Side-chain changes in a minibinder against Competence protein A

The target was Competence protein A from Luteitalea, possibly just one domain of it, and the binder was a 91-residue helical miniprotein.

Target: MSVFTLTPRQFDIVTRVAKGYTDQQIADQLGISPRTVSNSLARIYDRIGTSGRVNLAVLHATGKLLLRPEV

Starting binder: NIEKKLKKLLESFNLSKEDFEEVLSKAENGEPISPYVYVFLAARLLYGAIRKKKSLKKAKKLAKKYKKLVEPAPENPEVEEMKKFLDEIIR

Modelled complex:
Amino acid sequence: MSVFTLTPRQFDIVTRVAKGYTDQQIADQLGISPRTVSNSLARIYDRIGTSGRVNLAVLHATGKLLLRPEV
Amino acid sequence: NIEKKLKKLLESFNLSKEDFEEVLSKAENGEPISPYVYVFLAARLLYGAIRKKKSLKKAKKLAKKYKKLVEPAPENPEVEEMKKFLDEIIR
């Protein structure tokens, strides 16, 4: 199974998805629109080939989703 | 039909037997788990028992045990819907 590196924005969103937050709750916490959250998740889902939040949460729990290293 | 509903739910997750074994190991070690991880574990245990034509008693006992490991979680209708379905089975 591949390991995926995420941008800081993607990582912030994914960690909150894994904890059970909704798109609206994540948007409120990060100071962004819920549409931005949903669009970011759609891109993550496409890249990973996941079928949703349960898959994403399991990948997070098993260490497959990492924050992109800084230069 | 409970078996069919569990099968459809598990197929929607697109997760492997290896993924299940890995998160099961974490739960057996007493590690805190998210509500989504719990839903996956519970559904897999129950479906496995049904497929093997075994009593659900052991699968229900394990699901109840792992439910206690679930981290505090925000209000989320999607999570609550899945938990309600599973709770009706494990009750």
């Amino acid at each position: 199974m591949s390991v995926f590196t995420l941008t800081p924005r993607q990582f912030d969103i994914v960690t909150r998805v894994a904890k059970g937050y909704t798109d609206q709750q994540i948007a409120d916490q990060l100071g962004i629109s819920p549409r931005t959250v949903s669009n970011s998740l759609a891109r993550i889902y496409d890249r990973i080939g996941t079928s949703g939040r349960v898959n994403l949460a399991v990948l997070h729990a098993t260490g497959k989703l990492l924050l992109r290293p800084e230069v | 039909n409970i078996e069919k509903k569990l099968k459809k739910l598990l197929e929607s997750f697109n997760l492997s037997k290896e993924d299940f074994e890995e998160v099961l190991s974490k739960a057996e070690n007493g590690e805190p788990i998210s509500p989504y991880v719990y839903v996956f574990l519970a559904a897999r245990l129950l479906y496995g028992a049904i497929r093997k034509k075994k009593s659900l008693k052991k699968a229900k006992k394990l699901a109840k045990k792992y439910k206690k490991l679930v981290e505090p979680a925000p209000e989320n209708p999607e999570v609550e819907e899945m938990k309600k379905f599973l709770d009706e089975i494990i009750r």

The site comprised a largely nonpolar helical face, from target R53 to T62, and a neighbouring stretch from A18 to Q25. All structures and binding effects here were computed, and none was tested at the bench. Each trial was compared with the parent sequence, meaning the best design up to that point.

1. E22A removed a binder glutamate that lay against target T62 and formed a salt bridge with K64. The change left the binder about as potent in the prediction, and the parent was kept. Alanine only grazed T62, so the salt bridge seemed dispensable, as exposed ion pairs often are.

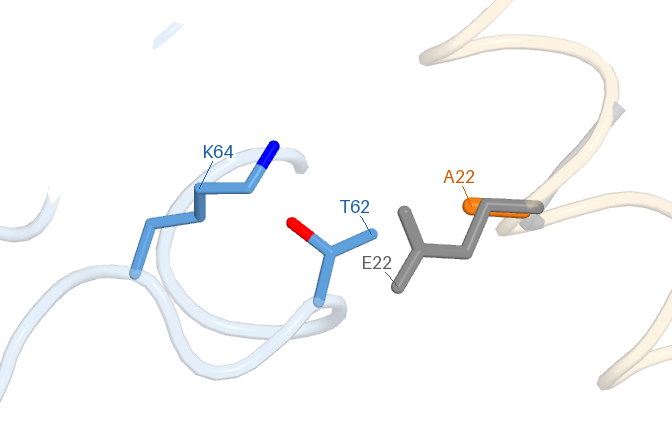
E22A beside target T62 and K64, with the old side chain in gray, the new one in orange and target residues in blue. Dashes in these pictures mark polar contacts in a single prediction; a bond that most other predictions lack is treated as absent in the text.

2. M82R replaced a methionine in binder helix 5 that just reached target V54. The variant's modelled hold was essentially unchanged, and it was not retained. Arginine was equally peripheral, which probably explained the tolerance.

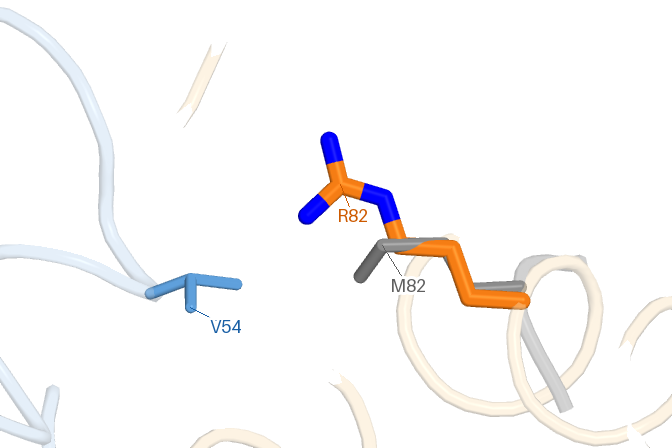
M82R near target V54.

3. D19N and E75K came together. Binder D19 had grazed target V58, and the backbone of E75 hydrogen-bonded to target Q25. The pair was predicted to help binding and entered the parent sequence. N19 settled against V58, while K75 kept the backbone bond. Removing negative charge may have helped, but neither change was tested alone.

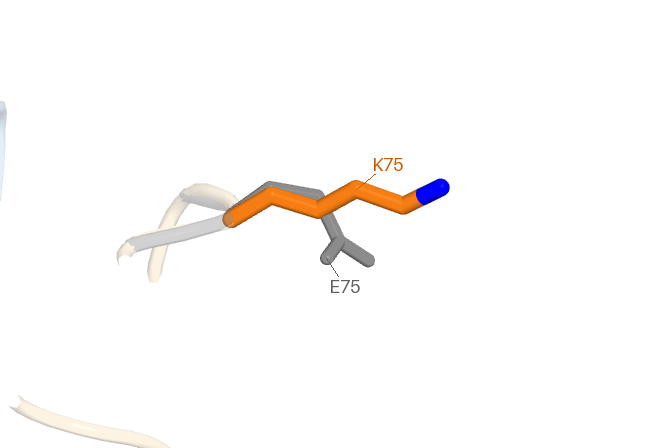
E75K, with no target residue near enough to be drawn.

4. A73Y and P74Q altered a binder loop where A73 skimmed target K19 and P74 rested on G20 and Y21. For predicted binding, the pair was detrimental and was discarded. Y73 remained marginal, and Q74 left the proline's patch to hydrogen-bond with target Q25. Binder K75 lost its bond to Q25, and K26 its bond to target A61. The new polar contact may have been a poor exchange for proline's rigidity and fit.

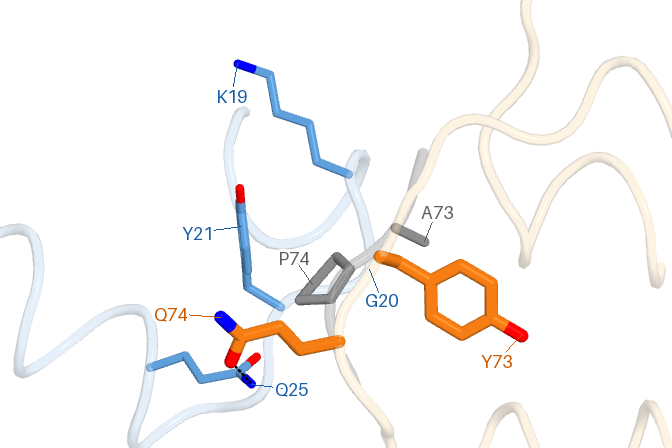
P74Q and A73Y with target K19, G20, Y21 and Q25.

5. K26M replaced a binder lysine that hydrogen-bonded to the backbone of target A61. Predicted potency stayed about level, so the parent stood. Methionine lay against A61, and nonpolar contact apparently served as well as the bond.

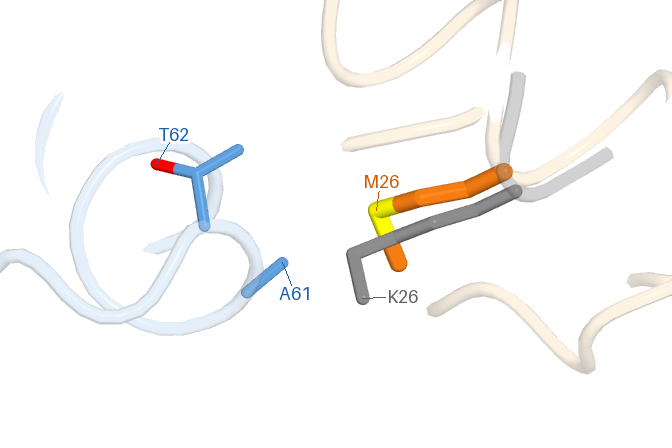
K26M beside target A61 and T62.

6. N14S, E22S, V23Q and P74V were combined. The backbone of binder N14 had bonded to target N55, E22 met T62 and K64, V23 brushed V58 and T62, and P74 covered G20 and Y21. The variant's predicted hold was far weaker, and it was dropped. No reliable bound arrangement emerged, so the damage could not be traced to any one change.

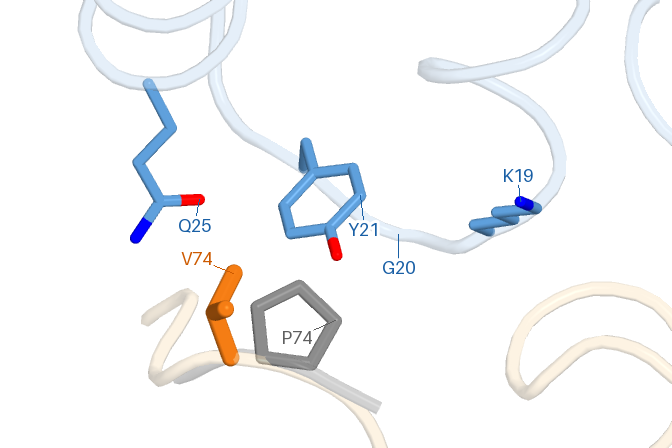
P74V with target K19, G20, Y21 and Q25.

7. K75A and N76Q changed the binder residue whose backbone bonded to target Q25 and the asparagine that bonded to the G20 backbone and touched T22. The pair seemed neutral for predicted binding and was not kept. A75 had no consistent contact, and Q76 moved to target R53. Binder Y36, V39 and P74 gained packing while N14, E22 and K26 lost polar links, suggesting a shifted pose in which gains offset losses.

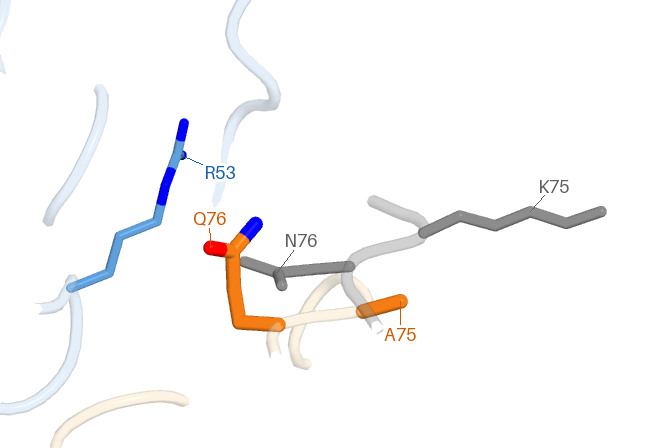
N76Q and K75A near target R53, with the old binder laid onto the new pose.

8. Y36T shortened a tyrosine in binder helix 3 that spanned target G20, R53, V54 and A57. For modelled binding, this was severely detrimental, and the tyrosine stayed. Threonine reached only V54 and A57, and binder N19, P74 and K75 also lost contacts. The large ring probably tied the two parts of the site together and steadied the surrounding interface.

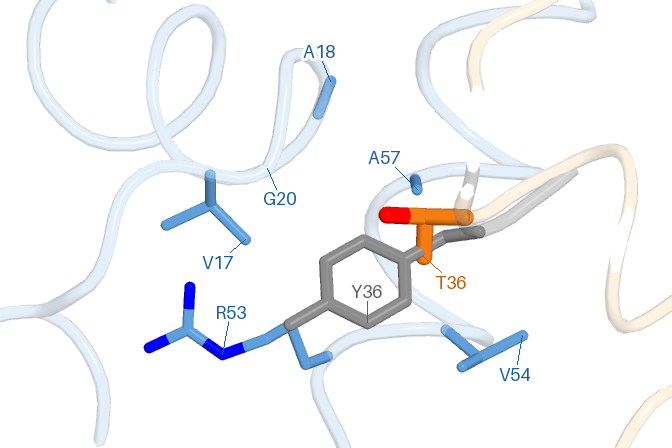
Y36T among target V17, A18, G20, R53, V54 and A57.

9. F13T replaced a binder phenylalanine that leaned on target V54 and bonded through its backbone to N55. The binder came out about equally potent in the model, leaving the parent in place. Threonine kept both interactions and added a backbone bond to target T50. Binder L15 gained contact with target L59, while N14 lost its bond to N55. An aromatic ring seemed unnecessary here.

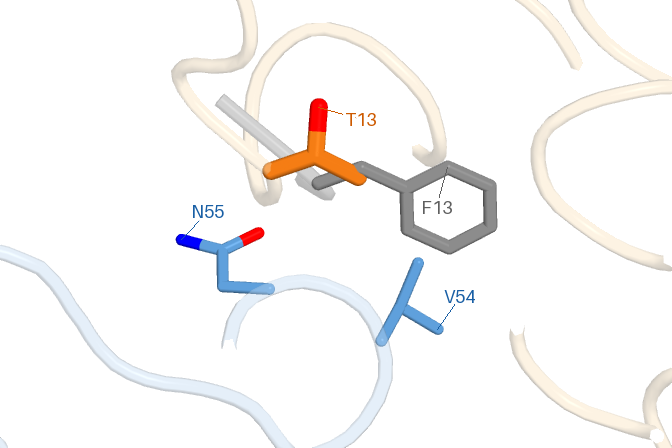
F13T beside target V54 and N55.

10. F13Y, V37L, A73Y and E78Y each enlarged a binder side chain. F13 had engaged target V54 and N55, V37 sat on A57 and V58, and A73 and E78 grazed K19 and R53, respectively. The variant's computed hold was weaker, and it was set aside. L37 kept the same partners, Y73 packed against K19 and Y78 brushed V54. However, binder residues 13 and 15 lost N55, and E22 and K26 lost their polar links. The combined bulk may have disturbed the binder's seating.

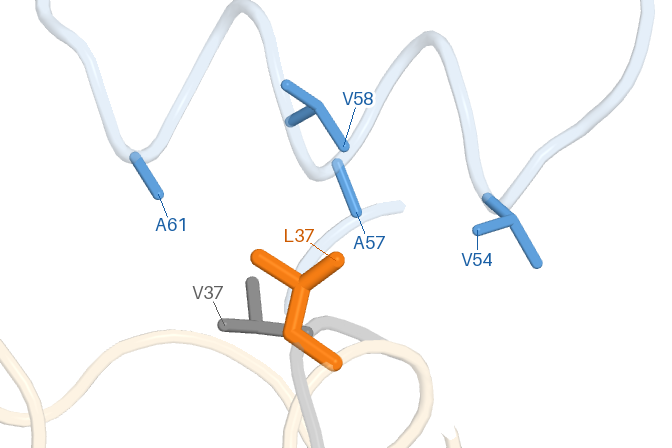
V37L with target V54, A57, V58 and A61.

11. L15V trimmed a binder loop leucine that touched target V54, N55 and V58. It was predicted to help binding and was carried forward. Valine kept N55 and V58 but gave up V54, and binder F13, N19 and K26 also lost interactions. The contacts did not explain the gain, though a compact, branched residue may have suited the loop better.

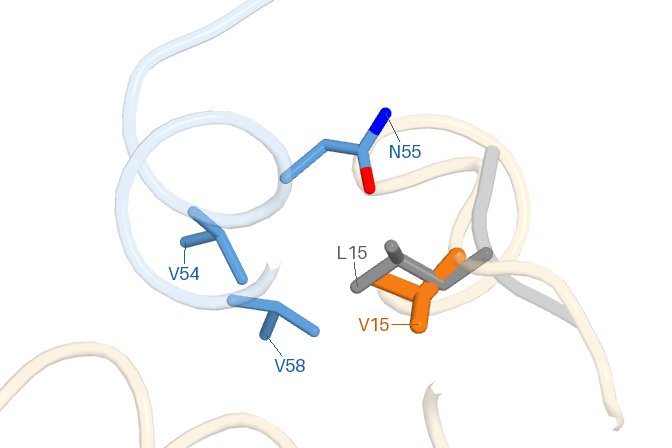
L15V against target V54, N55 and V58.

12. V79I lengthened a valine in binder helix 5 that had no consistent target contact. For predicted binding, it was beneficial and joined the parent. Isoleucine reached target G20. Glycine leaves its backbone exposed, and the extra carbon probably filled the space above it.

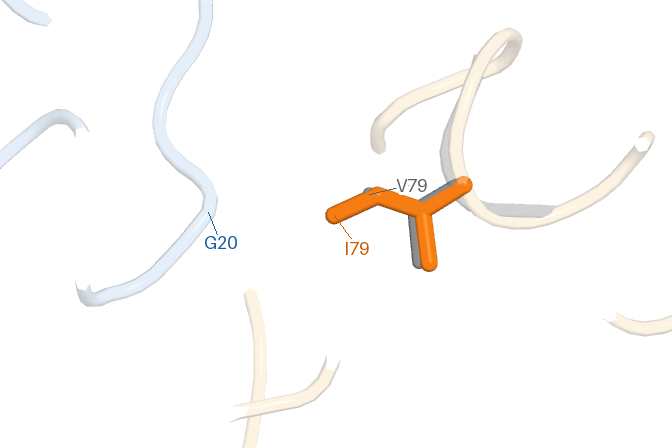
V79I beside target G20.

13. F13Y, N14D, F40L and K75R came as a set. Binder F13 had rested on target V54, F40 skimmed V54 and V58, and the backbones of N14 and K75 bonded to N55 and Q25, respectively. The set made the binder less potent in the prediction and was rejected. The new residues all kept those contacts, but binder S12 lost its bond to target S51, and V37 came away from A57 and V58. The cost may therefore have been indirect.

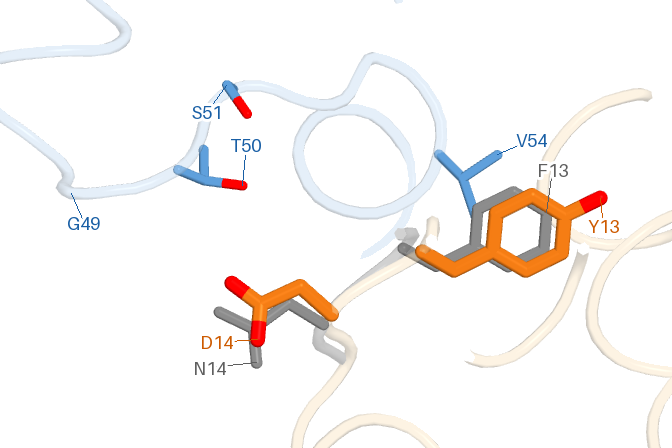
F13Y and N14D near target G49, T50, S51 and V54.

14. Y36M and P74T replaced the binder tyrosine over target G20, R53, V54 and A57 and the proline on G20 and Y21. The variant's modelled hold was much weaker, so the parent remained. M36 kept the tyrosine's partners and added V17 and A18, while T74 kept the proline's and bonded to the G20 backbone. Binder S12 lost target S51, and P35 lost K19. Wider contact perhaps could not make up for losing rigid rings, although the two effects were not separated.

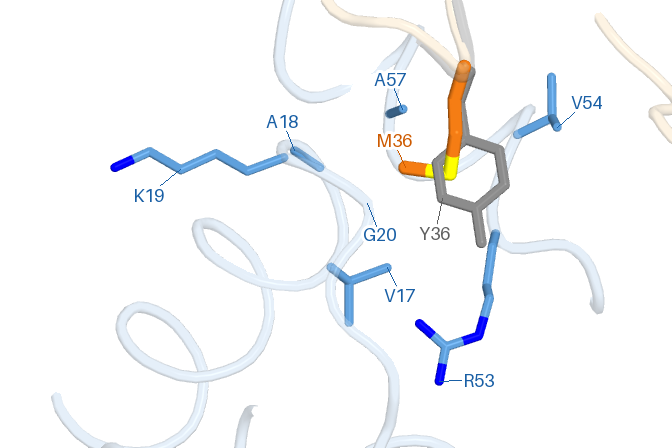
Y36M among target V17, A18, K19, G20, R53, V54 and A57.

15. E18R reversed the charge of a binder residue lying against target M1. It seemed neutral for computed binding and was not adopted. Arginine touched M1 too, suggesting that charge mattered little at this edge.

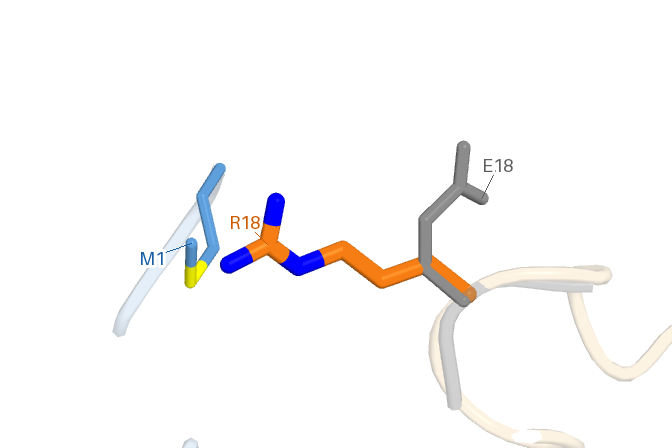
E18R beside target M1.

16. N14S, Y36F, V37A and I79V were combined. The backbone of binder N14 had bonded to target N55, Y36 spanned G20, R53, V54 and A57, V37 covered A57 and V58, and I79 met G20. For predicted binding, the combination was strongly detrimental and was abandoned. The model could not place the binder with confidence. I79V undid an earlier gain and V37A removed central packing, so the missing tyrosine hydroxyl could not be singled out.

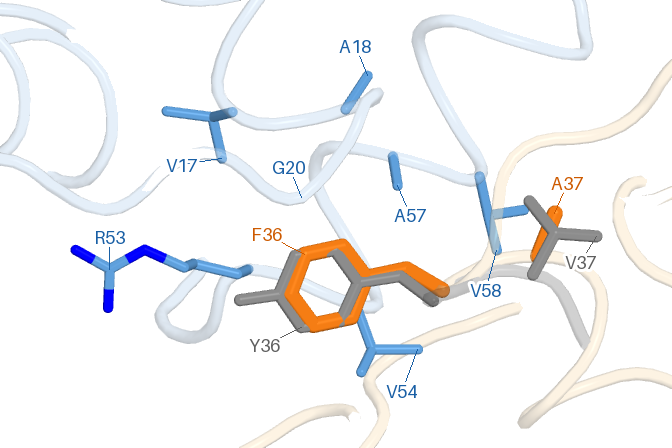
Y36F and V37A with target V17, A18, G20, R53, V54, A57 and V58.

17. A73S added a hydroxyl to a binder residue that skimmed target K19. Predicted potency was much the same, and the parent was kept. Serine remained at the fringe, apparently with little to gain or lose.

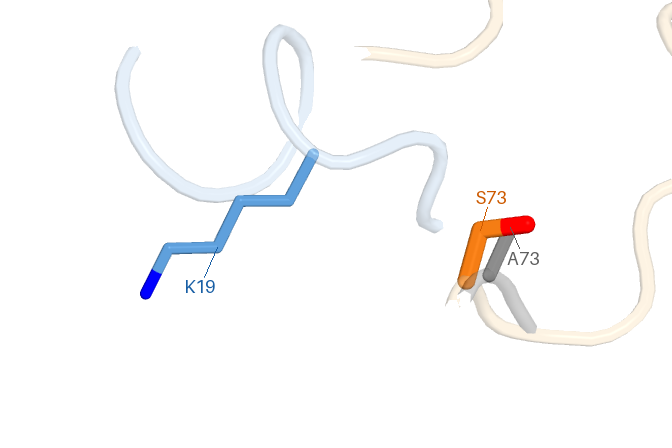
A73S near target K19.

18. N14G, K26M, S34G and V39I came together. Binder N14 had made a backbone bond to target N55, K26 by now only brushed A61 and T62, S34 bonded to the A18 backbone, and V39 had no consistent contact. The variant's predicted hold was stronger, and it became the parent. G14 only grazed S51 and N55, G34 grazed A18, M26 packed against A61 and I39 stayed clear of the target. Binder V37 lost A57. These contacts did not account for the gain, and K26M alone had been neutral in an earlier parent. The glycines may have eased the loops into place.

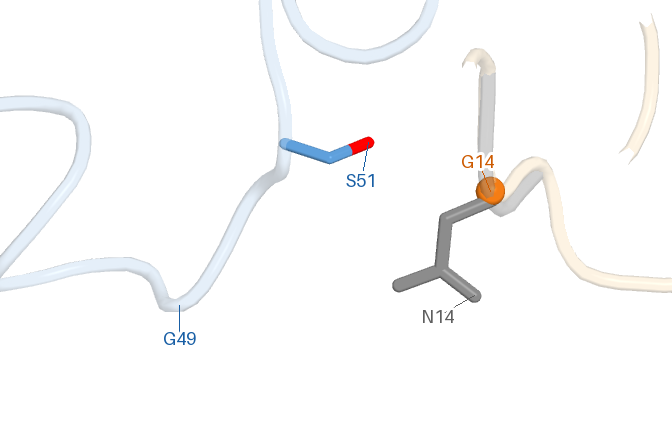
N14G near target G49 and S51.

19. K75G removed the side chain of the binder residue whose backbone bonded to target Q25. It was predicted to hurt binding, and lysine was retained. The bond survived and binder N19 regained target V58, so the contacts offered no explanation. Since alanine had been tolerated alongside N76Q, glycine's flexibility was a more plausible cause than the lost charge.

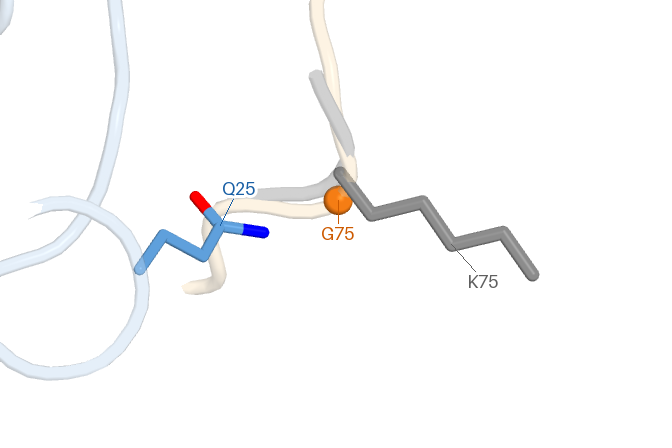
K75G near target Q25.

The best design came from trial 18 and carried N14G, V15 from L15V, D19N, K26M, S34G, V39I, E75K and V79I. It had a confidently modelled interface and was predicted to bind far better than the starting design.

Final binder: NIEKKLKKLLESFGVSKENFEEVLSMAENGEPIGPYVYIFLAARLLYGAIRKKKSLKKAKKLAKKYKKLVEPAPKNPEIEEMKKFLDEIIR

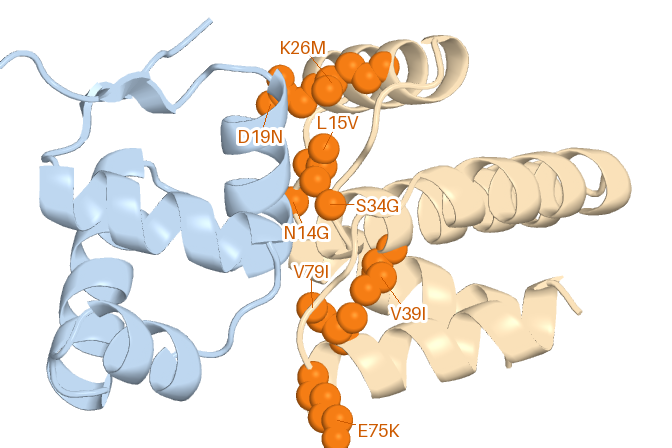
The final complex, with the target in pale blue, the binder in pale orange and side chains that differ from the start as orange spheres.

The predictions favored a binder centred on a large aromatic residue, Y36, which finally lay against target V17, R53, V54 and A57 and hydrogen-bonded to R53. Around it, they favored compact nonpolar side chains: valines at binder positions 15 and 37 against target V58, isoleucine at 79 over G20, and proline at 74 on G20 and Y21. Hydrogen bonds from the backbones of binder S12 and F13 to target S51, from the K75 backbone to Q25, and from N76 to G20 lined the edges. Binder positions 13, 18, 22, 26, 73 and 82 each tolerated a single substitution.

The predictions argued against a small residue at binder position 36 and against glycine at 75. Every variant that replaced P74 or V37, or put tyrosine at 13 or 73, also fared worse, though always in company with other changes. Overall, close nonpolar fit appeared to count for more than added hydrogen bonds or salt bridges.